# Substitutions in a minibinder against exodeoxyribonuclease III

Our target was bacterial exodeoxyribonuclease III.

Target sequence: MKIVTWNVNSIRTRLERLQSWIASDAPDIVCLQELKCQDSEYPTDEIGALGYHSAIFGQRTYNGVAIISKFPIVDIQRGFPDGWDDAQARLIAGTIGNWRVVSVYVPNGGEMNSDKYQYKLEWLDHFLLYLKTECTPQQPIILCGDYNVAADELDVANLSAWENTSLYNPEVCGRLQHLRDWGLTDMVRKHHPGGRIYTWWDYRQLAFPKNDGLRIDHILASQPLADLSLGARVVRDQRKGVKPSDHAPVEATFDNA

Starting binder: MSEERFREMLINFQTGVDYFAEKAEYVRTEEERERFLDDALDNFLEILEYYGVIPKGARKLFR

Here is the predicted structure of the unmutated complex.
Amino acid sequence: MKIVTWNVNSIRTRLERLQSWIASDAPDIVCLQELKCQDSEYPTDEIGALGYHSAIFGQRTYNGVAIISKFPIVDIQRGFPDGWDDAQARLIAGTIGNWRVVSVYVPNGGEMNSDKYQYKLEWLDHFLLYLKTECTPQQPIILCGDYNVAADELDVANLSAWENTSLYNPEVCGRLQHLRDWGLTDMVRKHHPGGRIYTWWDYRQLAFPKNDGLRIDHILASQPLADLSLGARVVRDQRKGVKPSDHAPVEATFDNA
Amino acid sequence: MSEERFREMLINFQTGVDYFAEKAEYVRTEEERERFLDDALDNFLEILEYYGVIPKGARKLFR
Repeated sequence: MKIVTWNVNSIRTRLERLQSWIASDAPDIVCLQELKCQDSEYPTDEIGALGYHSAIFGQRTYNGVAIISKFPIVDIQRGFPDGWDDAQARLIAGTIGNWRVVSVYVPNGGEMNSDKYQYKLEWLDHFLLYLKTECTPQQPIILCGDYNVAADELDVANLSAWENTSLYNPEVCGRLQHLRDWGLTDMVRKHHPGGRIYTWWDYRQLAFPKNDGLRIDHILASQPLADLSLGARVVRDQRKGVKPSDHAPVEATFDNA
Repeated sequence: MSEERFREMLINFQTGVDYFAEKAEYVRTEEERERFLDDALDNFLEILEYYGVIPKGARKLFR
């Protein structure tokens, strides 16, 4: 089983790149973030022509999350089911075989102590509530996405540029740790315990050629799936060339259970 | 300069152009416009410096 997470920074802008990469890599499941389109604007026919089912939660202009799979997707959940009045398209969950798969786009948070930053903290608190009330760490569940949080100093190429920002500070790192403490293992960190591996590079300041990146895209798996994991990697080649996303895909592989 | 490095430089220029063209939609005041142009100039000069088109340190002459 090969699962990928990718913040595409517009599915329509990245469609040709996605089609070409999927044809060669042939992942079983892809979690997508930043679709930047409504459900009606999603390239349903093009993705379907690749042999993938789609579960979509889009919105106009910003955000949007999807799961695509070689296998049928059932029991689709869009957004948190907890009654919070949040209209942003940032979470979609679906069942594929016996796997519960979740694609998330955690708020960026903007400037520290802003309304956007407080929304990020609140969103992460609702995400932990979702795990505690809708999920169990004994089920095969995998939560993939753009978490907009670097977990520790290994995940930050330039600490002085990023410490005490909305992407790397004690409050957001603590919330990411609470998700892991609930019963999730970080697939990239499991397979590369000391690696300085990044998933995002600013388009500016030659960040990608200099490797001045952050690891903010994560594949978090429950123990039943983590025990089956065979490897994980960042598909750095997808950050190269013309009109790349500013995020690279992250891939994890699992033995058949 | 090798053809590979030349193409790499042009890709970084295109990436910067796409980024700043998108961000220009959010520039409203004269102060924001001055900062935006300064950031854009620094970005493109840094690309030229990194690929050896201008000498290291030369971009400081435009700041």

Every structure and outcome here was computed rather than measured, with the effect of each change inferred from how a predictive model rated the interface.

## Round 1: F20I+Y51E

We began with F20I+Y51E. F20, on the binder's first helix, lay against the target's R204, while Y51, on the second, grazed the target's L206 and P209.

The variant ranked far worse than the starting design, and the model could not place it reliably. An aromatic ring can shelter an arginine side chain in a way isoleucine cannot, and glutamate is a poor neighbor for leucine and proline. Either could have been the trouble. We kept the starting design.

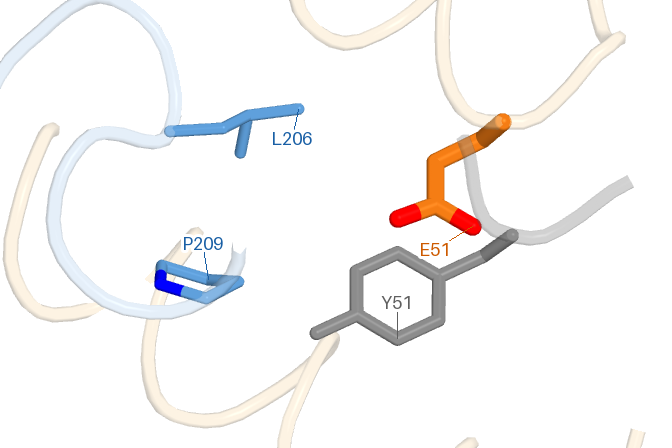
Y51E beside the target's L206 and P209, with the old side chain in gray, the new one in orange and target residues in blue. Each close-up shows one of several predicted models, with close polar atoms joined by dashes; only those that persist from model to model count as bonds in the text.

## Round 2: E8I+T15M

Next came E8I+T15M, both on the first helix. The binder's E8 had only brushed the target's P209, and its T15 had rested on the target's Y203.

Predicted affinity was far lower, with no dependable pose. Both replacements were more hydrophobic, so simply adding nonpolar surface was apparently not enough, though we could not tell which did the harm.

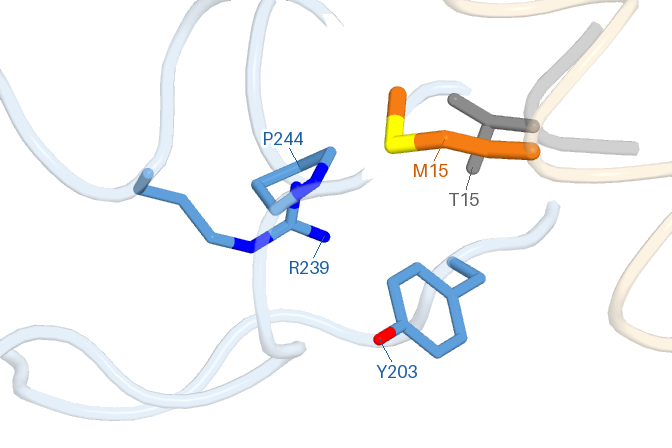
T15M with the target's Y203, R239 and P244.

## Round 3: N12P+I47Q

N12P+I47Q changed the binder's two helices where they met the target's L206. Both old residues touched that leucine, and N12 also reached the target's P209.

This pair scored far below the starting design and left the binding pose uncertain. Proline lacks the backbone NH that a helix needs, and glutamine put a polar group beside a hydrophobic partner. Both were plausible causes.

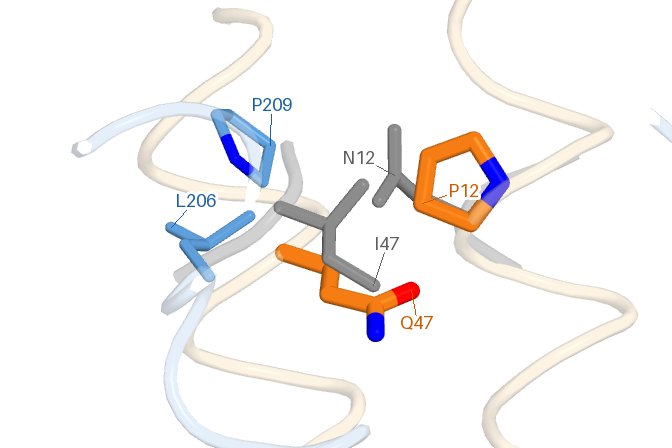
N12P and I47Q around the target's L206 and P209.

## Round 4: E8Y+Y50L

In E8Y+Y50L, the binder's E8, at the fringe of the target's P209, changed along with Y50, a second-helix residue spanning the target's L206, P209 and K210.

The substitutions were predicted to impair binding severely, and no trustworthy complex emerged. Leucine probably could not cover what the broad tyrosine ring had, although the new bulk at binder position 8 may also have mattered.

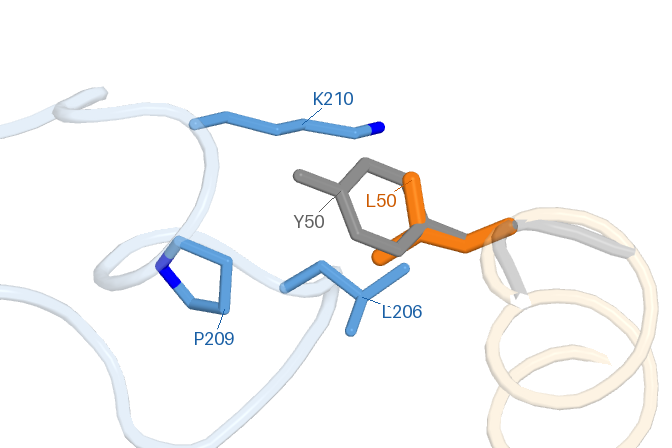
Y50L, laid onto the earlier design's pose, with the target's L206, P209 and K210.

## Round 5: I11V+F20T

I11V+F20T shortened two side chains on the first helix. The binder's I11 sat against G241 in a target loop, and its F20 against the target's R204.

The result ranked worse. V11 still reached the glycine, but T20 had no lasting contact with the target. That made the lost ring the likelier cause, in keeping with round 1.

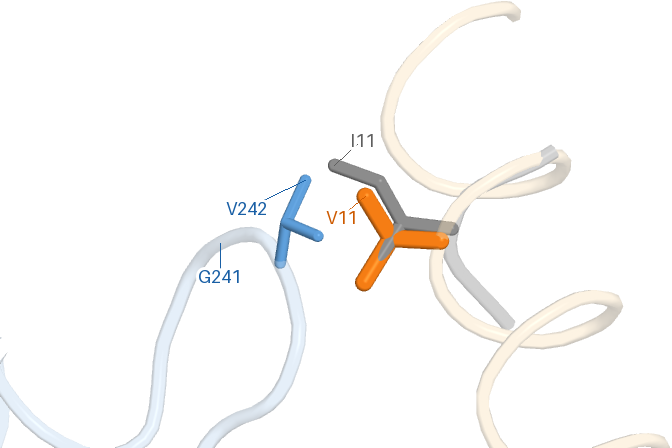
I11V near the target's G241 and V242.

## Round 6: I11Q+D18A

Still working from the starting design, we came to I11Q+D18A. The binder's I11 touched the target's G241, and D18, further along the same helix, skimmed the target's K243.

Predicted affinity was about unchanged. Q11 hydrogen-bonded to the target backbone at R239 and G241 and lay against K240, while the binder's Q14 gained backbone bonds to G241 and K243. However, A18 made no persistent contact, and the binder's E46 left the target's Q205. So this loop could accept polar partners, but gains and losses may have canceled. Neither substitution was kept.

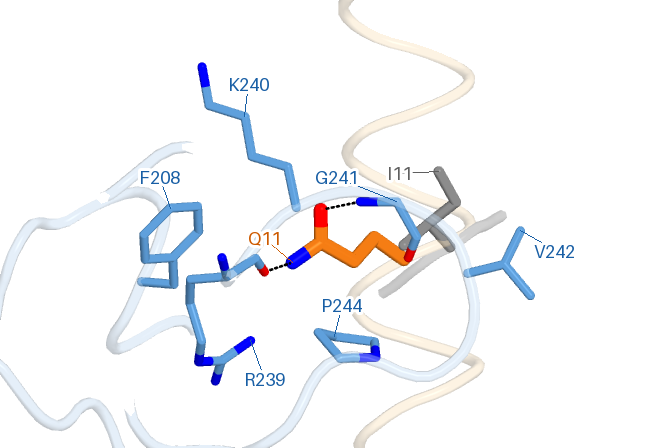
I11Q with the target's F208, R239, K240, G241, V242 and P244.

## Round 7: E22V+I47L

E22V+I47L paired a change at the edge with one near the center. The binder's E22 lightly touched the target's K36, and its I47 leaned on the target's L206.

The variant was predicted to bind more weakly. L47 still met the target's leucine, though the binder's N12 no longer did, and V22 made no regular contact. Removing an acid near a lysine may have been costly, but this pair could not establish that.

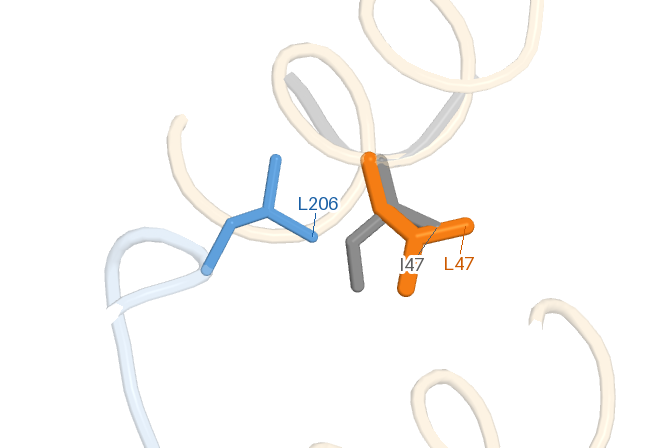
I47L against the target's L206.

## Round 8: E8R+E46D

Then came E8R+E46D. The binder's E8 was marginal to the target's P209, whereas E46, on the second helix, lay along the target's Q205 and L206 and formed a salt bridge with K210.

This design scored below the starting one. R8 found no stable partner, and D46 lost the salt bridge and only grazed the other residues. Aspartate keeps the charge but is one carbon shorter, so reach probably mattered. New contacts elsewhere, including a salt bridge from the binder's E22 to the target's K36, did not compensate.

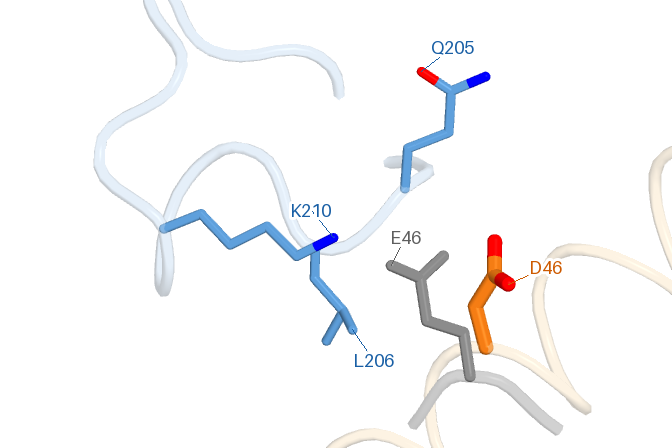
E46D with the target's Q205, L206 and K210.

## Round 9: F20L+E46R

F20L+E46R revisited the binder's ring against the target's R204 and its acid paired with the target's K210.

Predicted affinity was much lower, and the model settled on no convincing arrangement. Arginine at binder position 46 would face a like charge, and leucine again removed the ring at 20. Both explanations fit earlier rounds, though neither was tested alone.

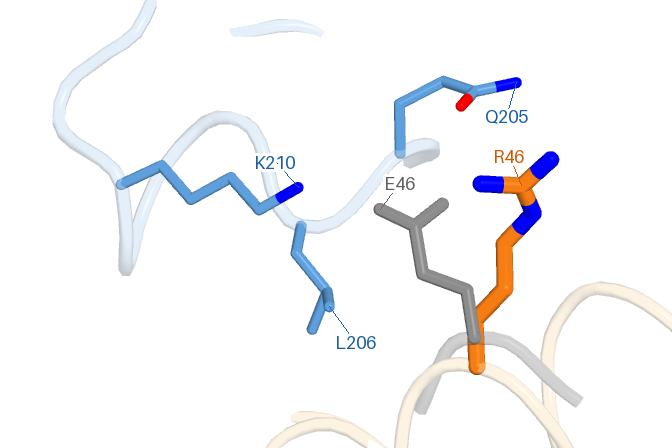
E46R beside the target's Q205, L206 and K210.

## Round 10: N12D+Y26F+D39E

Consider next N12D+Y26F+D39E. The binder's N12 touched the target's L206 and P209, and its Y26 just reached the target's Y62. D39, on the second helix, had no consistent partner.

The variant ranked level with the starting design. The longer E39 formed a salt bridge with the target's R204, but D12 retained only L206, and F26 had no steady contact. A useful charge pair may have been offset by those losses, and the starting design stayed in place.

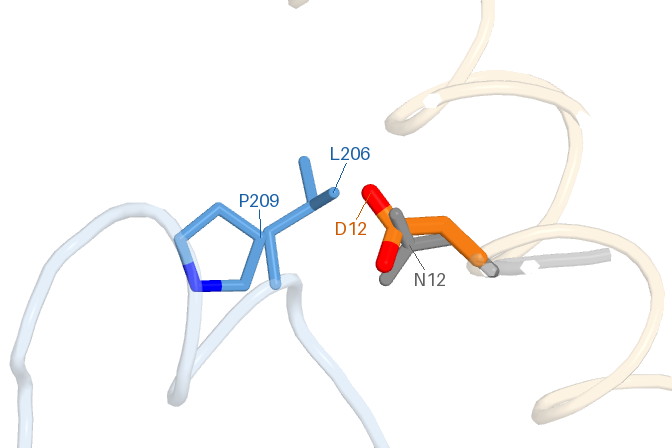
N12D near the target's L206 and P209.

## Round 11: T15V+Y19M

T15V+Y19M removed two hydroxyl groups from the first helix. The binder's T15 and Y19 both touched the target's Y203, and Y19 also lay against R204 and hydrogen-bonded to it.

The pair was predicted to impair binding. V15 added contact with the target's P244, and M19 kept both neighbors but lost the hydrogen bond. The binder's N43 also lost its bond to the backbone of the target's Q205, and the binder's K23 came close to the like-charged R204. Nonpolar contact seemed a poor exchange for these polar interactions.

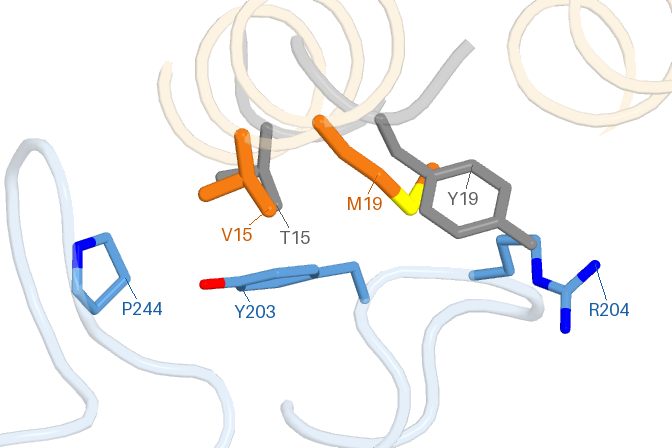
Y19M and T15V with the target's Y203, R204 and P244.

## Round 12: I47W+Y50F

On the second helix we had I47W+Y50F. The binder's I47 met the target's L206, and its Y50 covered L206, P209 and K210.

Here the design ranked worse than the start. F50 preserved the tyrosine's contacts, but W47 hardly reached the leucine, and the binder's N12 lost it too. Tryptophan was probably too bulky to fit well, although a role for the missing hydroxyl could not be excluded.

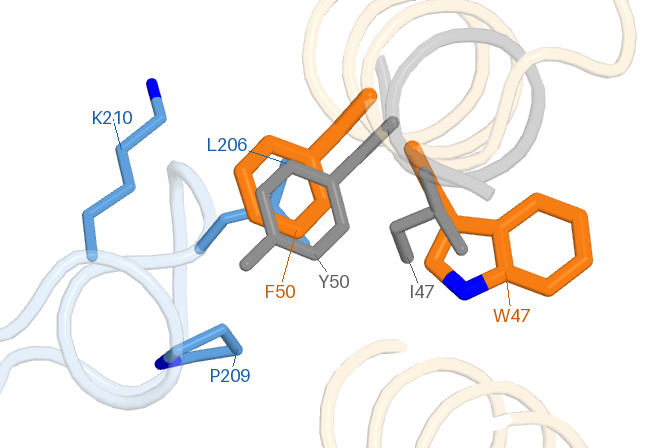
Y50F and I47W with the target's L206, P209 and K210.

## Round 13: I11E+T15Q

I11E+T15Q changed neighboring turns of the binder's first helix, where I11 touched the target's G241 and T15 touched its Y203.

The variant was predicted to bind more tightly and became the best design so far. E11 stayed against the glycine and hydrogen-bonded to its backbone. Q15 kept Y203, reached the target's P244 and hydrogen-bonded to R239. Further along, the binder's E22 and Y26 bonded to the target's K36 and Y62, respectively, while its N12 lost L206.

Glutamine offered both length and a polar tip, a combination that methionine and valine had lacked at position 15. That may explain the gain, but the credit belonged to the pair.

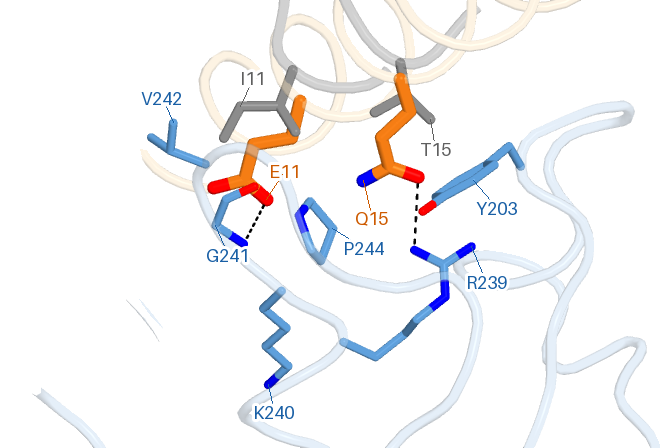
T15Q and I11E with the target's Y203, R239, K240, G241, V242 and P244.

## Round 14: F13Y+G16L+D39E

Onto that design went F13Y+G16L+D39E. None of these binder residues, two on the first helix and one on the second, had been in regular contact with the target.

The trio scored above the best design so far and was carried forward. L16 lay against the target's R204 and E39 formed a salt bridge with it, while Y13 stayed out of contact. The binder's Q15 traded the target's Y203 for a backbone hydrogen bond to G241, and the binder's Y26 lost its bond to Y62.

Arginine has a nonpolar stem and a charged tip, and the new residues plausibly served both. Leucine also favors a helix more than glycine does. Since D39E had appeared in a neutral round, we could not credit it alone.

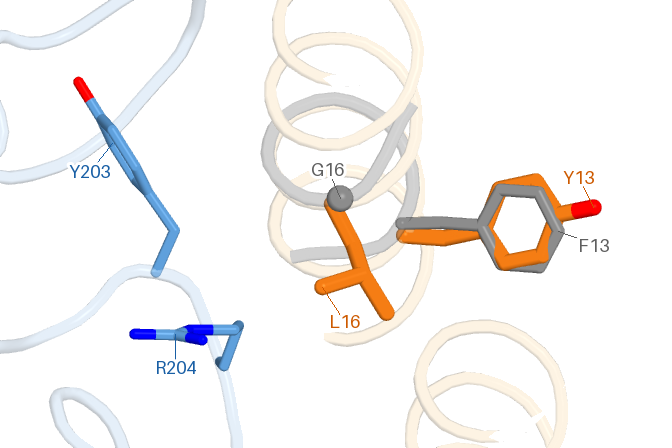
G16L and F13Y with the target's Y203 and R204.

## Round 15: Q15L+L16H

Q15L+L16H altered two recent additions. The binder's Q15 hydrogen-bonded to the target's R239 and G241 and touched P244, while its L16 rested on the target's R204.

Predicted affinity fell far below that of the round 14 design, which we kept. L15 touched the target's Y203 and P244 but could make no side-chain hydrogen bonds, and H16 had no lasting contact. The binder's E22 also lost its salt bridge, though N12 regained the target's L206. Losing the glutamine's bonds was a likely contributor.

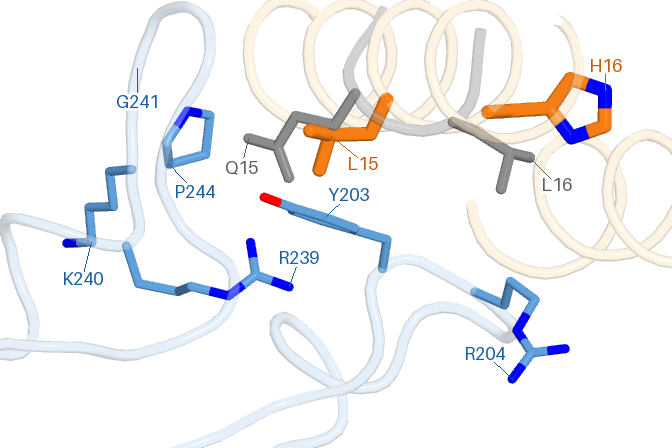
Q15L and L16H with the target's Y203, R204, R239, K240, G241 and P244.

## Round 16: N12L+I47L

N12L+I47L put a leucine on each helix. At this stage the binder's N12 touched the target's P209, and its I47 touched the target's L206.

This variant ranked better and became the best design so far. Each leucine kept its predecessor's partner. Meanwhile the binder lost the E11 hydrogen bond, the L16 contact and the E22 salt bridge, so the contacts did not explain the gain. Leucine may suit a proline surface and a helix better than asparagine does. I47L had been part of a lower-ranked pair in round 7, so its own contribution remained uncertain.

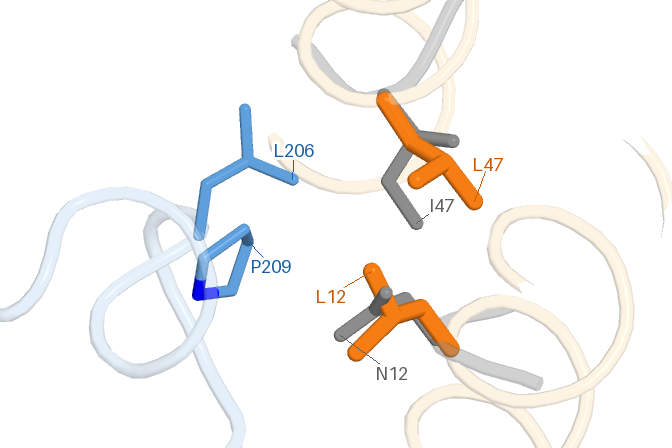
N12L and I47L with the target's L206 and P209.

## Round 17: L12F+Q15A

L12F+Q15A enlarged one binder side chain and trimmed another. L12 lay on the target's P209, and Q15 bonded to the target's R239 and G241 while touching P244.

The design was predicted to bind more weakly than that of round 16. F12 added contact with the target's F208, but A15 touched only Y203. The binder's L16 and E22 recovered their contacts, and its Y50 lost the target's K210. As in round 15, giving up the glutamine's hydrogen bonds probably outweighed the gains.

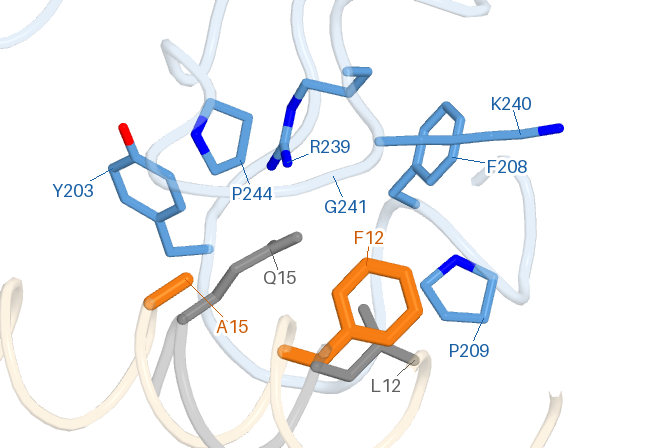
Q15A and L12F with the target's Y203, F208, P209, R239, K240, G241 and P244.

## What the predictions favor

The overall best came from round 16 and carried I11E+N12L+F13Y+T15Q+G16L+D39E+I47L. It ranked far better than the start, with a confidently modelled interface.

Final binder: MSEERFREMLELYQQLVDYFAEKAEYVRTEEERERFLDEALDNFLELLEYYGVIPKGARKLFR

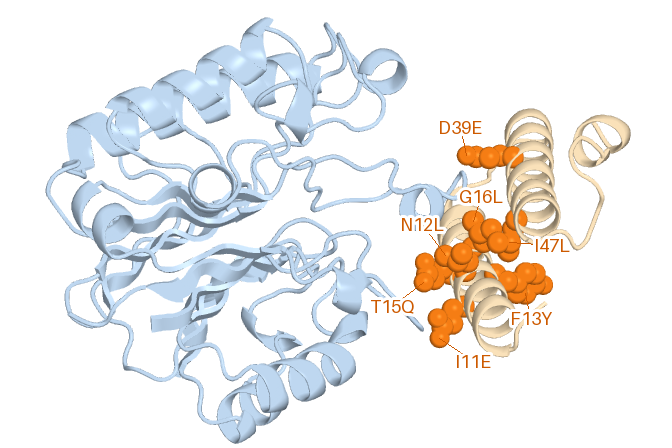
The final complex, with the target in pale blue, the binder in pale orange and side chains that differ from the start as orange spheres.

Because substitutions always came in groups, the preferences at single positions are inferences. Around the target's R204, the predictions favored tyrosine at binder position 19, an aromatic ring at 20 and glutamate at 39, with the binder's N43 bonding to the nearby Q205 backbone. Over the target's L206 and P209, they favored medium-sized hydrophobic residues at binder positions 12 and 47 and a broad ring at 50. The target's K210 was best matched by a full-length glutamate at binder position 46. Toward the target's R239 and G241, the predictions favored glutamine at binder position 15 and accepted a polar side chain at 11.

The binder changes to avoid, on these predictions, were nonpolar residues at 15, loss of the tyrosine at 19 or the rings at 20 and 50, a shorter or positive residue at 46, a polar or very bulky one at 47, and proline within the first helix.